Engineer: A loop tryptophan, set among isoleucines, marks the site on our target, the ribosomal silencing factor RsfS from the Bacteroidota/Chlorobiota group.

The target sequence is: MEQTHDTERIRDHQRHPKTIARWCAEGMIEKKAKDIVIMDIRGLTDIADFFVVCSADSDTQLRAIADSVMDTMREYDIKPYRTEGWQGEQWIILDFVEVVVHVFYKEARDFYKIERIWSDAKIETVVDTAGSHATSSEE

The starting minibinder, 65 residues long, is: MPGLSPEERERRRIEARRELLEKAKELVRAIAEGEAEGMTPEAIRRIRAALSEFKRAQREVRRLQ

Backbone model:
Amino acid sequence: MEQTHDTERIRDHQRHPKTIARWCAEGMIEKKAKDIVIMDIRGLTDIADFFVVCSADSDTQLRAIADSVMDTMREYDIKPYRTEGWQGEQWIILDFVEVVVHVFYKEARDFYKIERIWSDAKIETVVDTAGSHATSSEE
Amino acid sequence: MPGLSPEERERRRIEARRELLEKAKELVRAIAEGEAEGMTPEAIRRIRAALSEFKRAQREVRRLQ
């Protein structure tokens, strides 16, 4: 007798790194994050497959965006491996292993310019249009 | 990694990626701070050290793959 593990199979299918990146971006949109980008860093570094980066206008929004991303991911039964940056209120990292989320206070993003280190990354800009997903459907 | 179970090997791989992410953060900070300071010789030395640590961490991730 063999029990199928449809739930495990569905979760594995749904947990493709690009899909996880898109879900993170949806959580950012929910709290009105600015300048949301998905960076495809596969082949450029061994850190992860994607970085998902956004900007917040205030300390309060910074935490709200990070919480929203985690709430969105919890709906899909995905918890971060690690989070950090909550005390500094400038740059929060939510590490989902294959996808790493970076929530920046706007001035910190301009100061650090994280994208330049992986300048060869394919970058998808995510726009908030009611119910639409990111425009990068190139896969 | 002789003597490690598959689960222990995976944990070590994830930990190495975490270290690499930490070194990437340090490199990002060193570059930004160096630019704000005018790229003094001291700032350049800090950037080179951070880059060296980043490359070392990257080698460790690749070794564990």

How do they meet?

Analyst: The binder's first helix lies across that tryptophan, W118, and the target strands carrying Y81, E84 and W91. Its second helix reaches the target loop at D46 and I47. All structures and outcomes here are a model's predictions, plausible but unverified by measurement.

Engineer: We compare each candidate with the reference, meaning the best design so far. Could the first-helix swap V28L weaken the predicted interaction?

Analyst: Unlikely; predicted binding stays similar. Leucine keeps valine's contacts with target W91 and I117 and trades Y112 for I114. Elsewhere, binder R17 and R29 gain hydrogen bonds, while L21 loses target V100. Either hydrophobic side chain seems to fit, and the reference keeps V28.

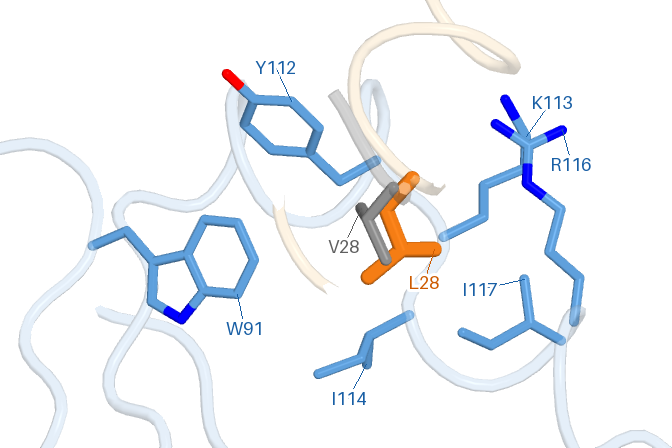
V28L near target W91, Y112, I114 and I117, with the old side chain gray, the new one orange and target residues blue. In every panel, a dashed line is a polar contact in that particular model; the discussion ignores those that don't recur across predictions.

Engineer: Is modelled binding impaired by A32E?

Analyst: Yes, severely, in the prediction. This first-helix alanine rests against target F111 and Y112, and with glutamate the binder cannot be reliably placed. A larger, charged group probably fits poorly against those rings. A32 stays.

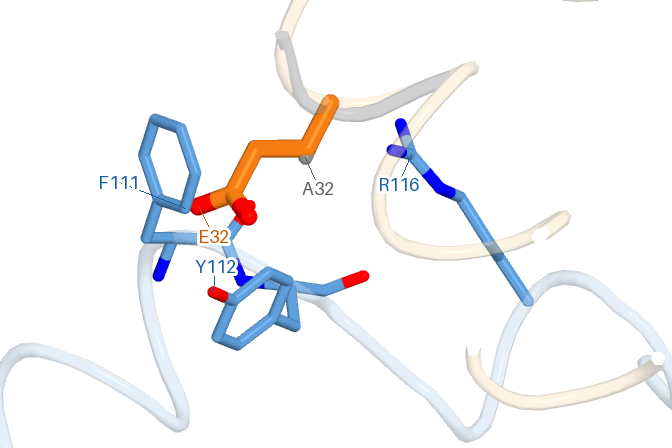
A32E laid onto the reference pose, beside target F111, Y112 and R116.

Engineer: Is the L21V candidate predicted to bind less well than the reference?

Analyst: Yes, much weaker binding is predicted. L21, midway along the first helix, touches target I47 and V100, whereas the valine candidate finds no convincing fit. Valine is also hydrophobic but likely too short to reach them, so L21 stays.

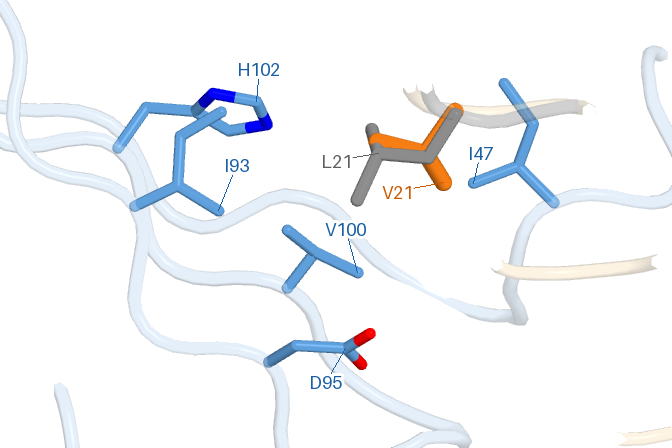
L21V laid onto the reference pose, near target I47, I93 and V100.

Engineer: Could K25Y weaken the modelled interaction?

Analyst: Yes, it is predicted to. From the first helix, K25 lies along target W91 and I93 and forms a salt bridge with E84. Tyrosine retains only I93, and the binder shifts. Lysine apparently supplies both a nonpolar stem and a well-placed charge, and it remains.

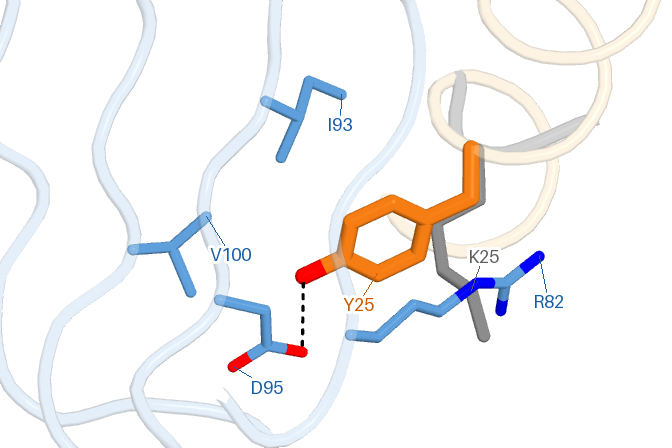
K25Y near target R82, I93 and D95, with the reference laid onto the candidate's pose.

Engineer: Is predicted binding impaired by R17W?

Analyst: Yes, modelled binding is greatly impaired. R17, on the first helix, hydrogen-bonds to the backbone of target D46. Tryptophan instead meets target T45, F51 and W118, with the binder docked differently. That packing seems a poor substitute for the original arrangement, and R17 stays.

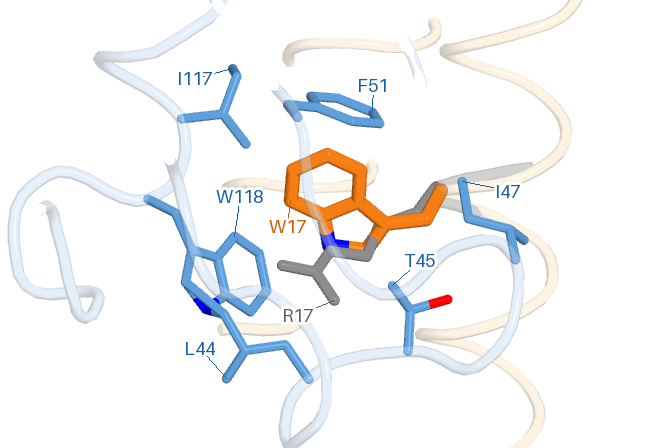
R17W near target T45, F51 and W118, with the reference laid onto the candidate's pose.

Engineer: Would weaker binding be expected from R17L together with Q65Y?

Analyst: Yes, far weaker binding is expected. The binder again sits differently, with leucine against target L44, T45 and W118 and no backbone hydrogen bond. At the binder's tail, Q65 only grazes target D46, while tyrosine contacts D120. Neither swap is isolated, though both replacements of R17 suggest that arginine helps set the orientation. Neither is kept.

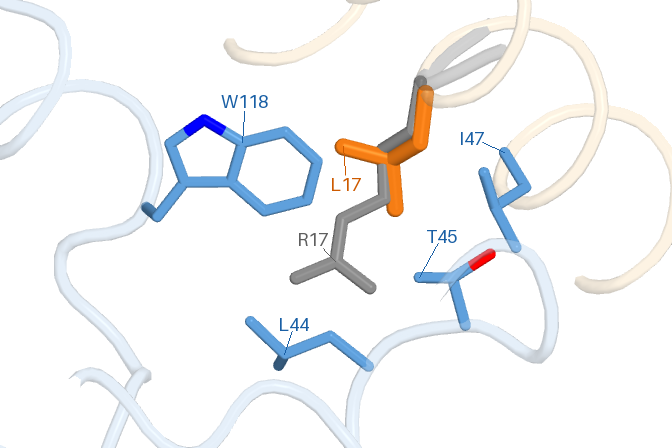
R17L near target L44, T45 and W118, with the reference laid onto the candidate's pose.

Engineer: Could Q58Y, on the second helix, weaken the computed interaction?

Analyst: Yes, it is predicted to weaken it greatly. Q58 only brushes target T45 and D46, yet tyrosine leaves the binder without a dependable placement. The ring may crowd that loop, but such light contacts hardly explain the loss. Q58 stays.

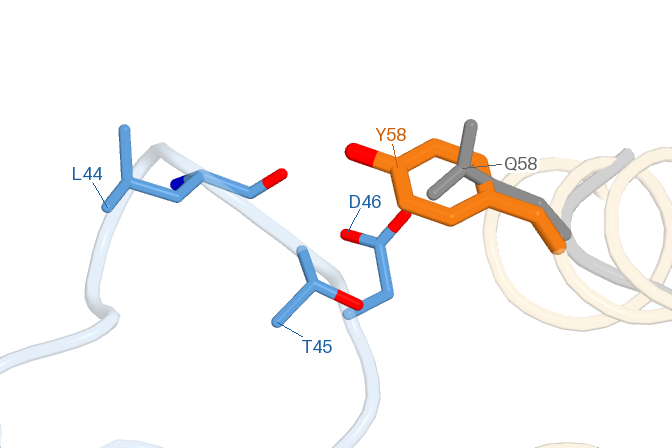
Q58Y laid onto the reference pose, beside target L44, T45 and D46.

Engineer: Is modelled binding impaired by R29K?

Analyst: Not at all; it is predicted to be enhanced. Arginine at this first-helix position contacts target Y112, while lysine contacts both Y112 and W91. Its slimmer tip may settle more easily against the rings while keeping the same charge. R29K enters the reference.

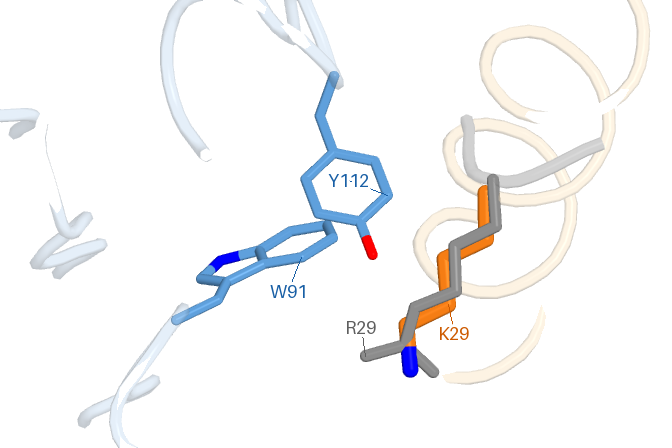
R29K beside target W91 and Y112.

Engineer: Would a candidate with E15D plus E22D be expected to bind less well than this reference?

Analyst: No, comparable binding is predicted. Both swaps shorten first-helix acids. D15 hydrogen-bonds to target Y81, which E15 hardly reaches, and binder I14 picks up target V97. D22 gains a salt bridge with target R82 but, like E22, sits near the negative E84. The added contacts bring no clear benefit, so neither swap carries forward.

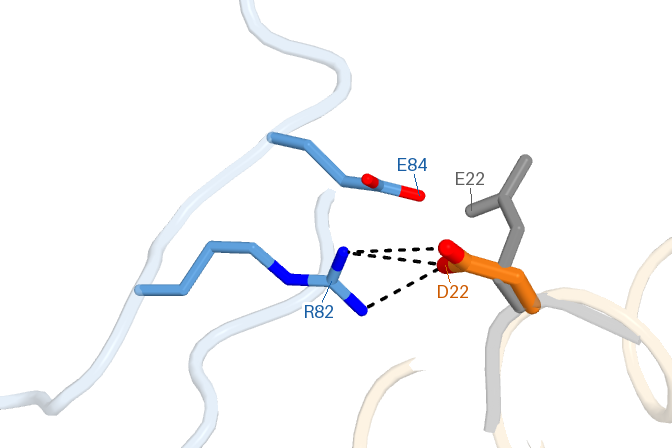
E22D beside target R82 and E84.

Engineer: Could K25R with R62L weaken the predicted interaction?

Analyst: Yes, it is expected to weaken sharply. The binder adopts another pose, where R25 pairs with target D95 instead of E84 and lies against the like-charged R82. On the second helix, position 62 gives up its salt bridge with target D46, and leucine touches I117. Losing both original charge pairs may dislodge the binder, but the swaps' effects cannot be separated. Both are dropped.

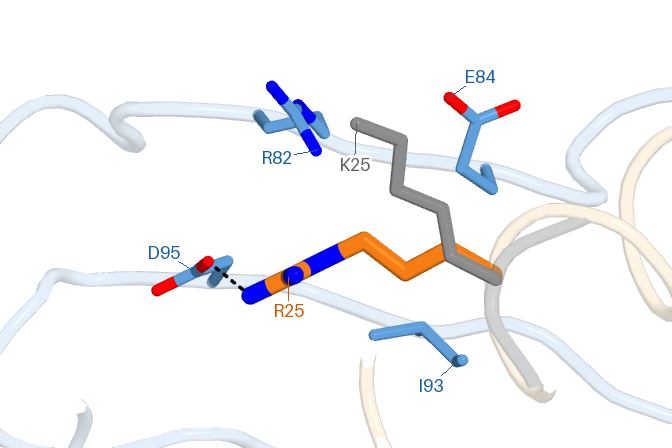
K25R near target R82, E84 and D95, with the reference laid onto the candidate's pose.

Engineer: Is computed binding impaired by Q58M?

Analyst: Yes, heavily, according to the model. Glutamine's faint contact with target T45 and D46 gives way to a complex with no trustworthy arrangement. Methionine is close to glutamine in size, so bulk alone is unlikely to explain both this and Q58Y. The cause is unclear, and Q58 remains.

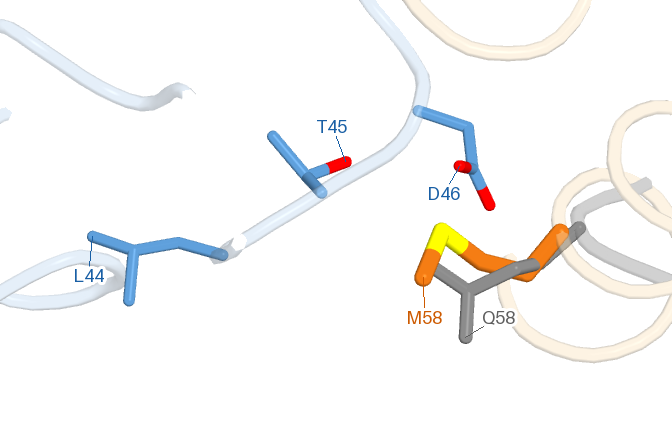
Q58M laid onto the reference pose, beside target L44, T45 and D46.

Engineer: Is weaker binding predicted with E33V?

Analyst: No, similar binding is expected. Glutamate and valine both lean on target F111 from late in the first helix, which suggests that the charge matters little there. The reference keeps E33.

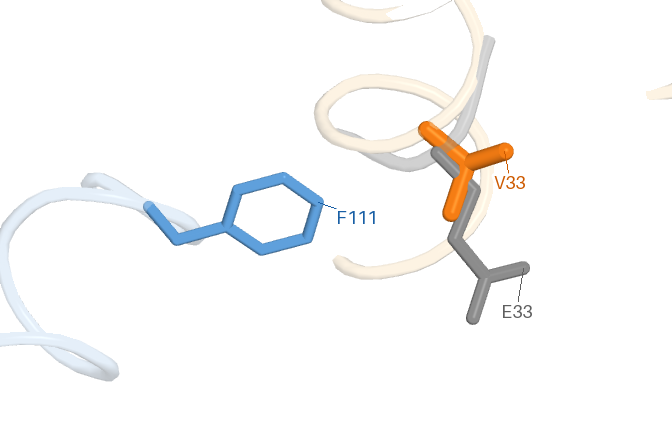
E33V beside target F111.

Engineer: Could R18E weaken the modelled interaction?

Analyst: Unlikely; it is predicted to strengthen it. R18, on the first helix, rests on target Y81. Glutamate keeps that contact and adds packing and a salt bridge with neighboring R82, so an acid plausibly suits this positive spot better. Binder R17 also gains a salt bridge with target D95, plus packing and a backbone hydrogen bond with I47. R18E joins R29K in the reference.

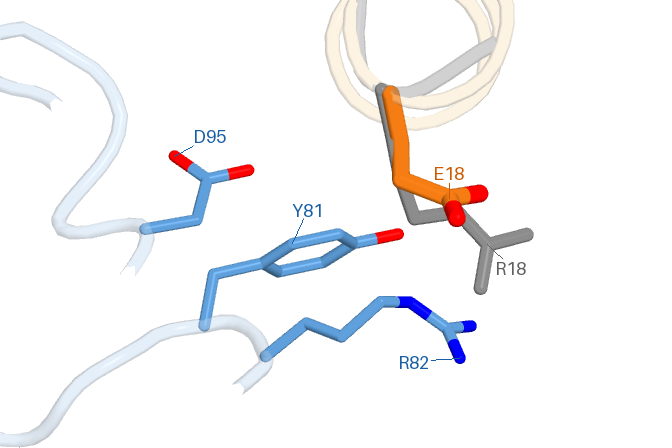
R18E beside target Y81, R82 and D95.

Engineer: Is modelled binding impaired by K25D?

Analyst: Yes, predicted binding falls steeply, and no reliable pose emerges. The swap removes the lysine that pairs with target E84 and lies on W91. Aspartate is short and would probably repel E84. None of the replacements at 25 shows that salt bridge, and all fare worse. K25 stays.

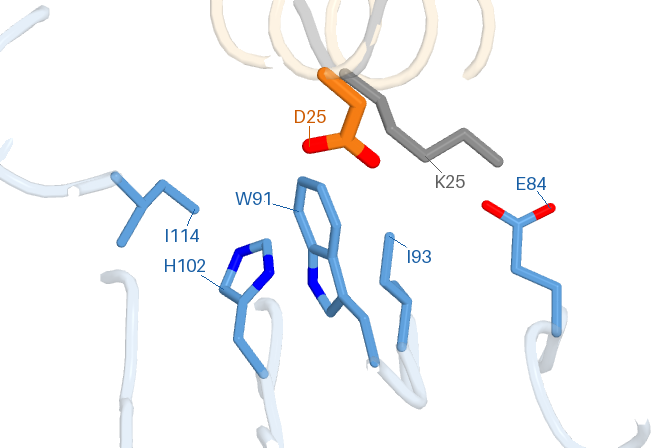
K25D laid onto the reference pose, near target E84, W91 and I93.

Engineer: Would a candidate with I14L and A24H be expected to bind less well than the reference?

Analyst: No; better binding is predicted. Both sit on the first helix. Leucine keeps isoleucine's contact with target Y81 and adds V97. Where A24 touches only target W118, histidine reaches I47, F51, I114 and W118, and hydrogen-bonds to that tryptophan. Binder F54 also gains contact with target I47 and W118, and Q58 bonds to the backbone of target D46. Histidine seems to fill space that alanine leaves empty, although the credit belongs to the pair. Both enter the reference.

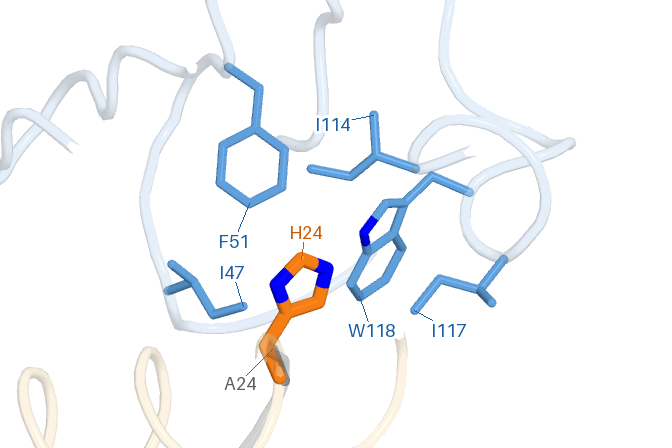
A24H among target I47, F51, I114 and W118.

Engineer: Could L27R with Q58A weaken the predicted interaction?

Analyst: Unlikely; it is expected to stay similar. On the first helix, arginine touches target I117 as leucine does, presumably through its nonpolar stem. Alanine loses the packing and hydrogen bonds that Q58 now makes with target T45 and D46. Those seem dispensable in this setting, unless R27 compensates. The reference is unchanged.

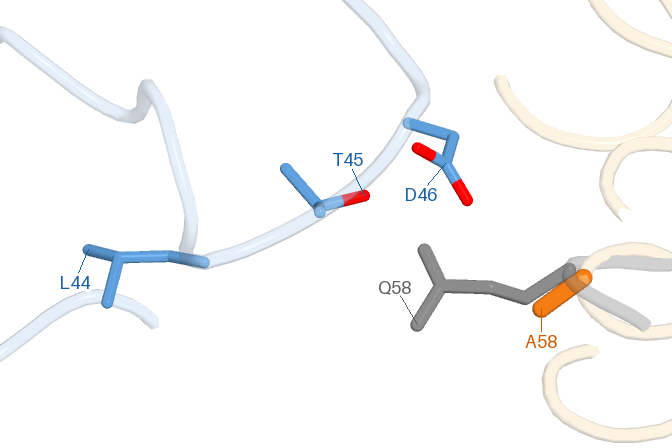
Q58A beside target L44, T45 and D46.

Engineer: Is computed binding impaired by V61A?

Analyst: No, it is preserved in the prediction. Valine on the second helix rests against target D46, which alanine only skims, while binder Q58 gains a hydrogen bond to D46. Nonpolar contact with that acid may be worth little, or the new bond may offset its loss. V61 stays.

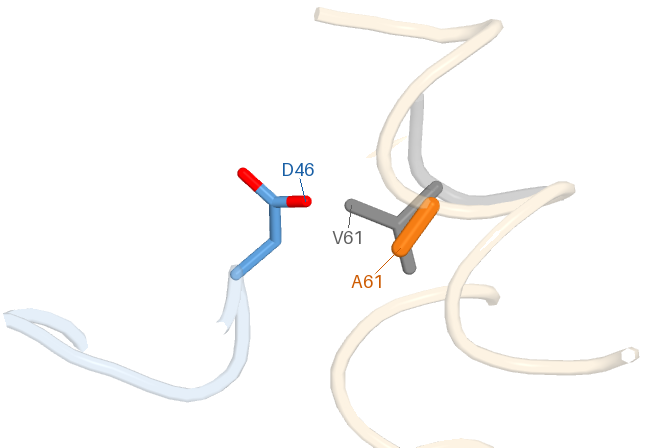
V61A beside target D46.

Engineer: Which candidate ranks highest overall?

Analyst: The one carrying I14L, R18E, A24H and R29K. It is predicted to bind far better than the start, with a confidently modelled interface.

Its sequence is: MPGLSPEERERRRLEAREELLEKHKELVKAIAEGEAEGMTPEAIRRIRAALSEFKRAQREVRRLQ

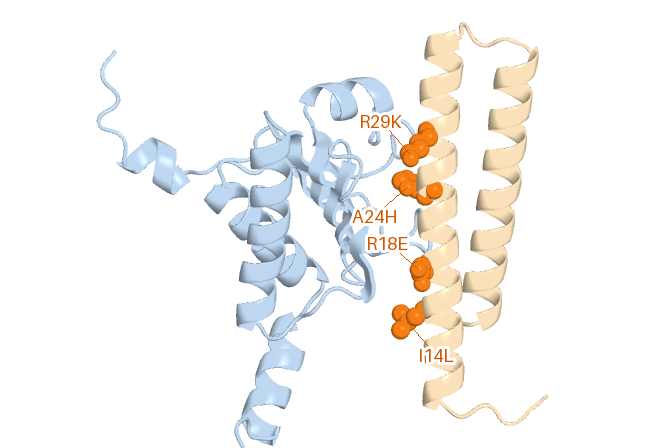
The whole final complex, with the target pale blue, the binder pale orange and the side chains from I14L, R18E, A24H and R29K as orange spheres.

Engineer: What does this target want from a binder?

Analyst: The predictions favor a first helix with side chains sized to the target's nonpolar surface. That means leucine at 21 to reach target I47 and V100, valine or leucine at 28 against W91, and a small alanine at 32 against F111 and Y112. They also favor histidine at 24 beside target W118, taken together with leucine at 14 on Y81 and V97, and lysine over arginine at 29.

Around that core they favor matched charges: binder E18 with target R82, K25 with E84, and R17 with D95. On the second helix, binder F54 covers target I47 and W118, and R62 pairs with D46, though neither is tested alone. Binder positions 15, 22, 27, 33 and 61 tolerate the swaps tried, without clear gain.

The predictions argue against shortening L21, putting glutamate at 32, replacing K25 or making position 17 hydrophobic. They also disfavor tyrosine or methionine at 58, even where the original glutamine scarcely meets the target.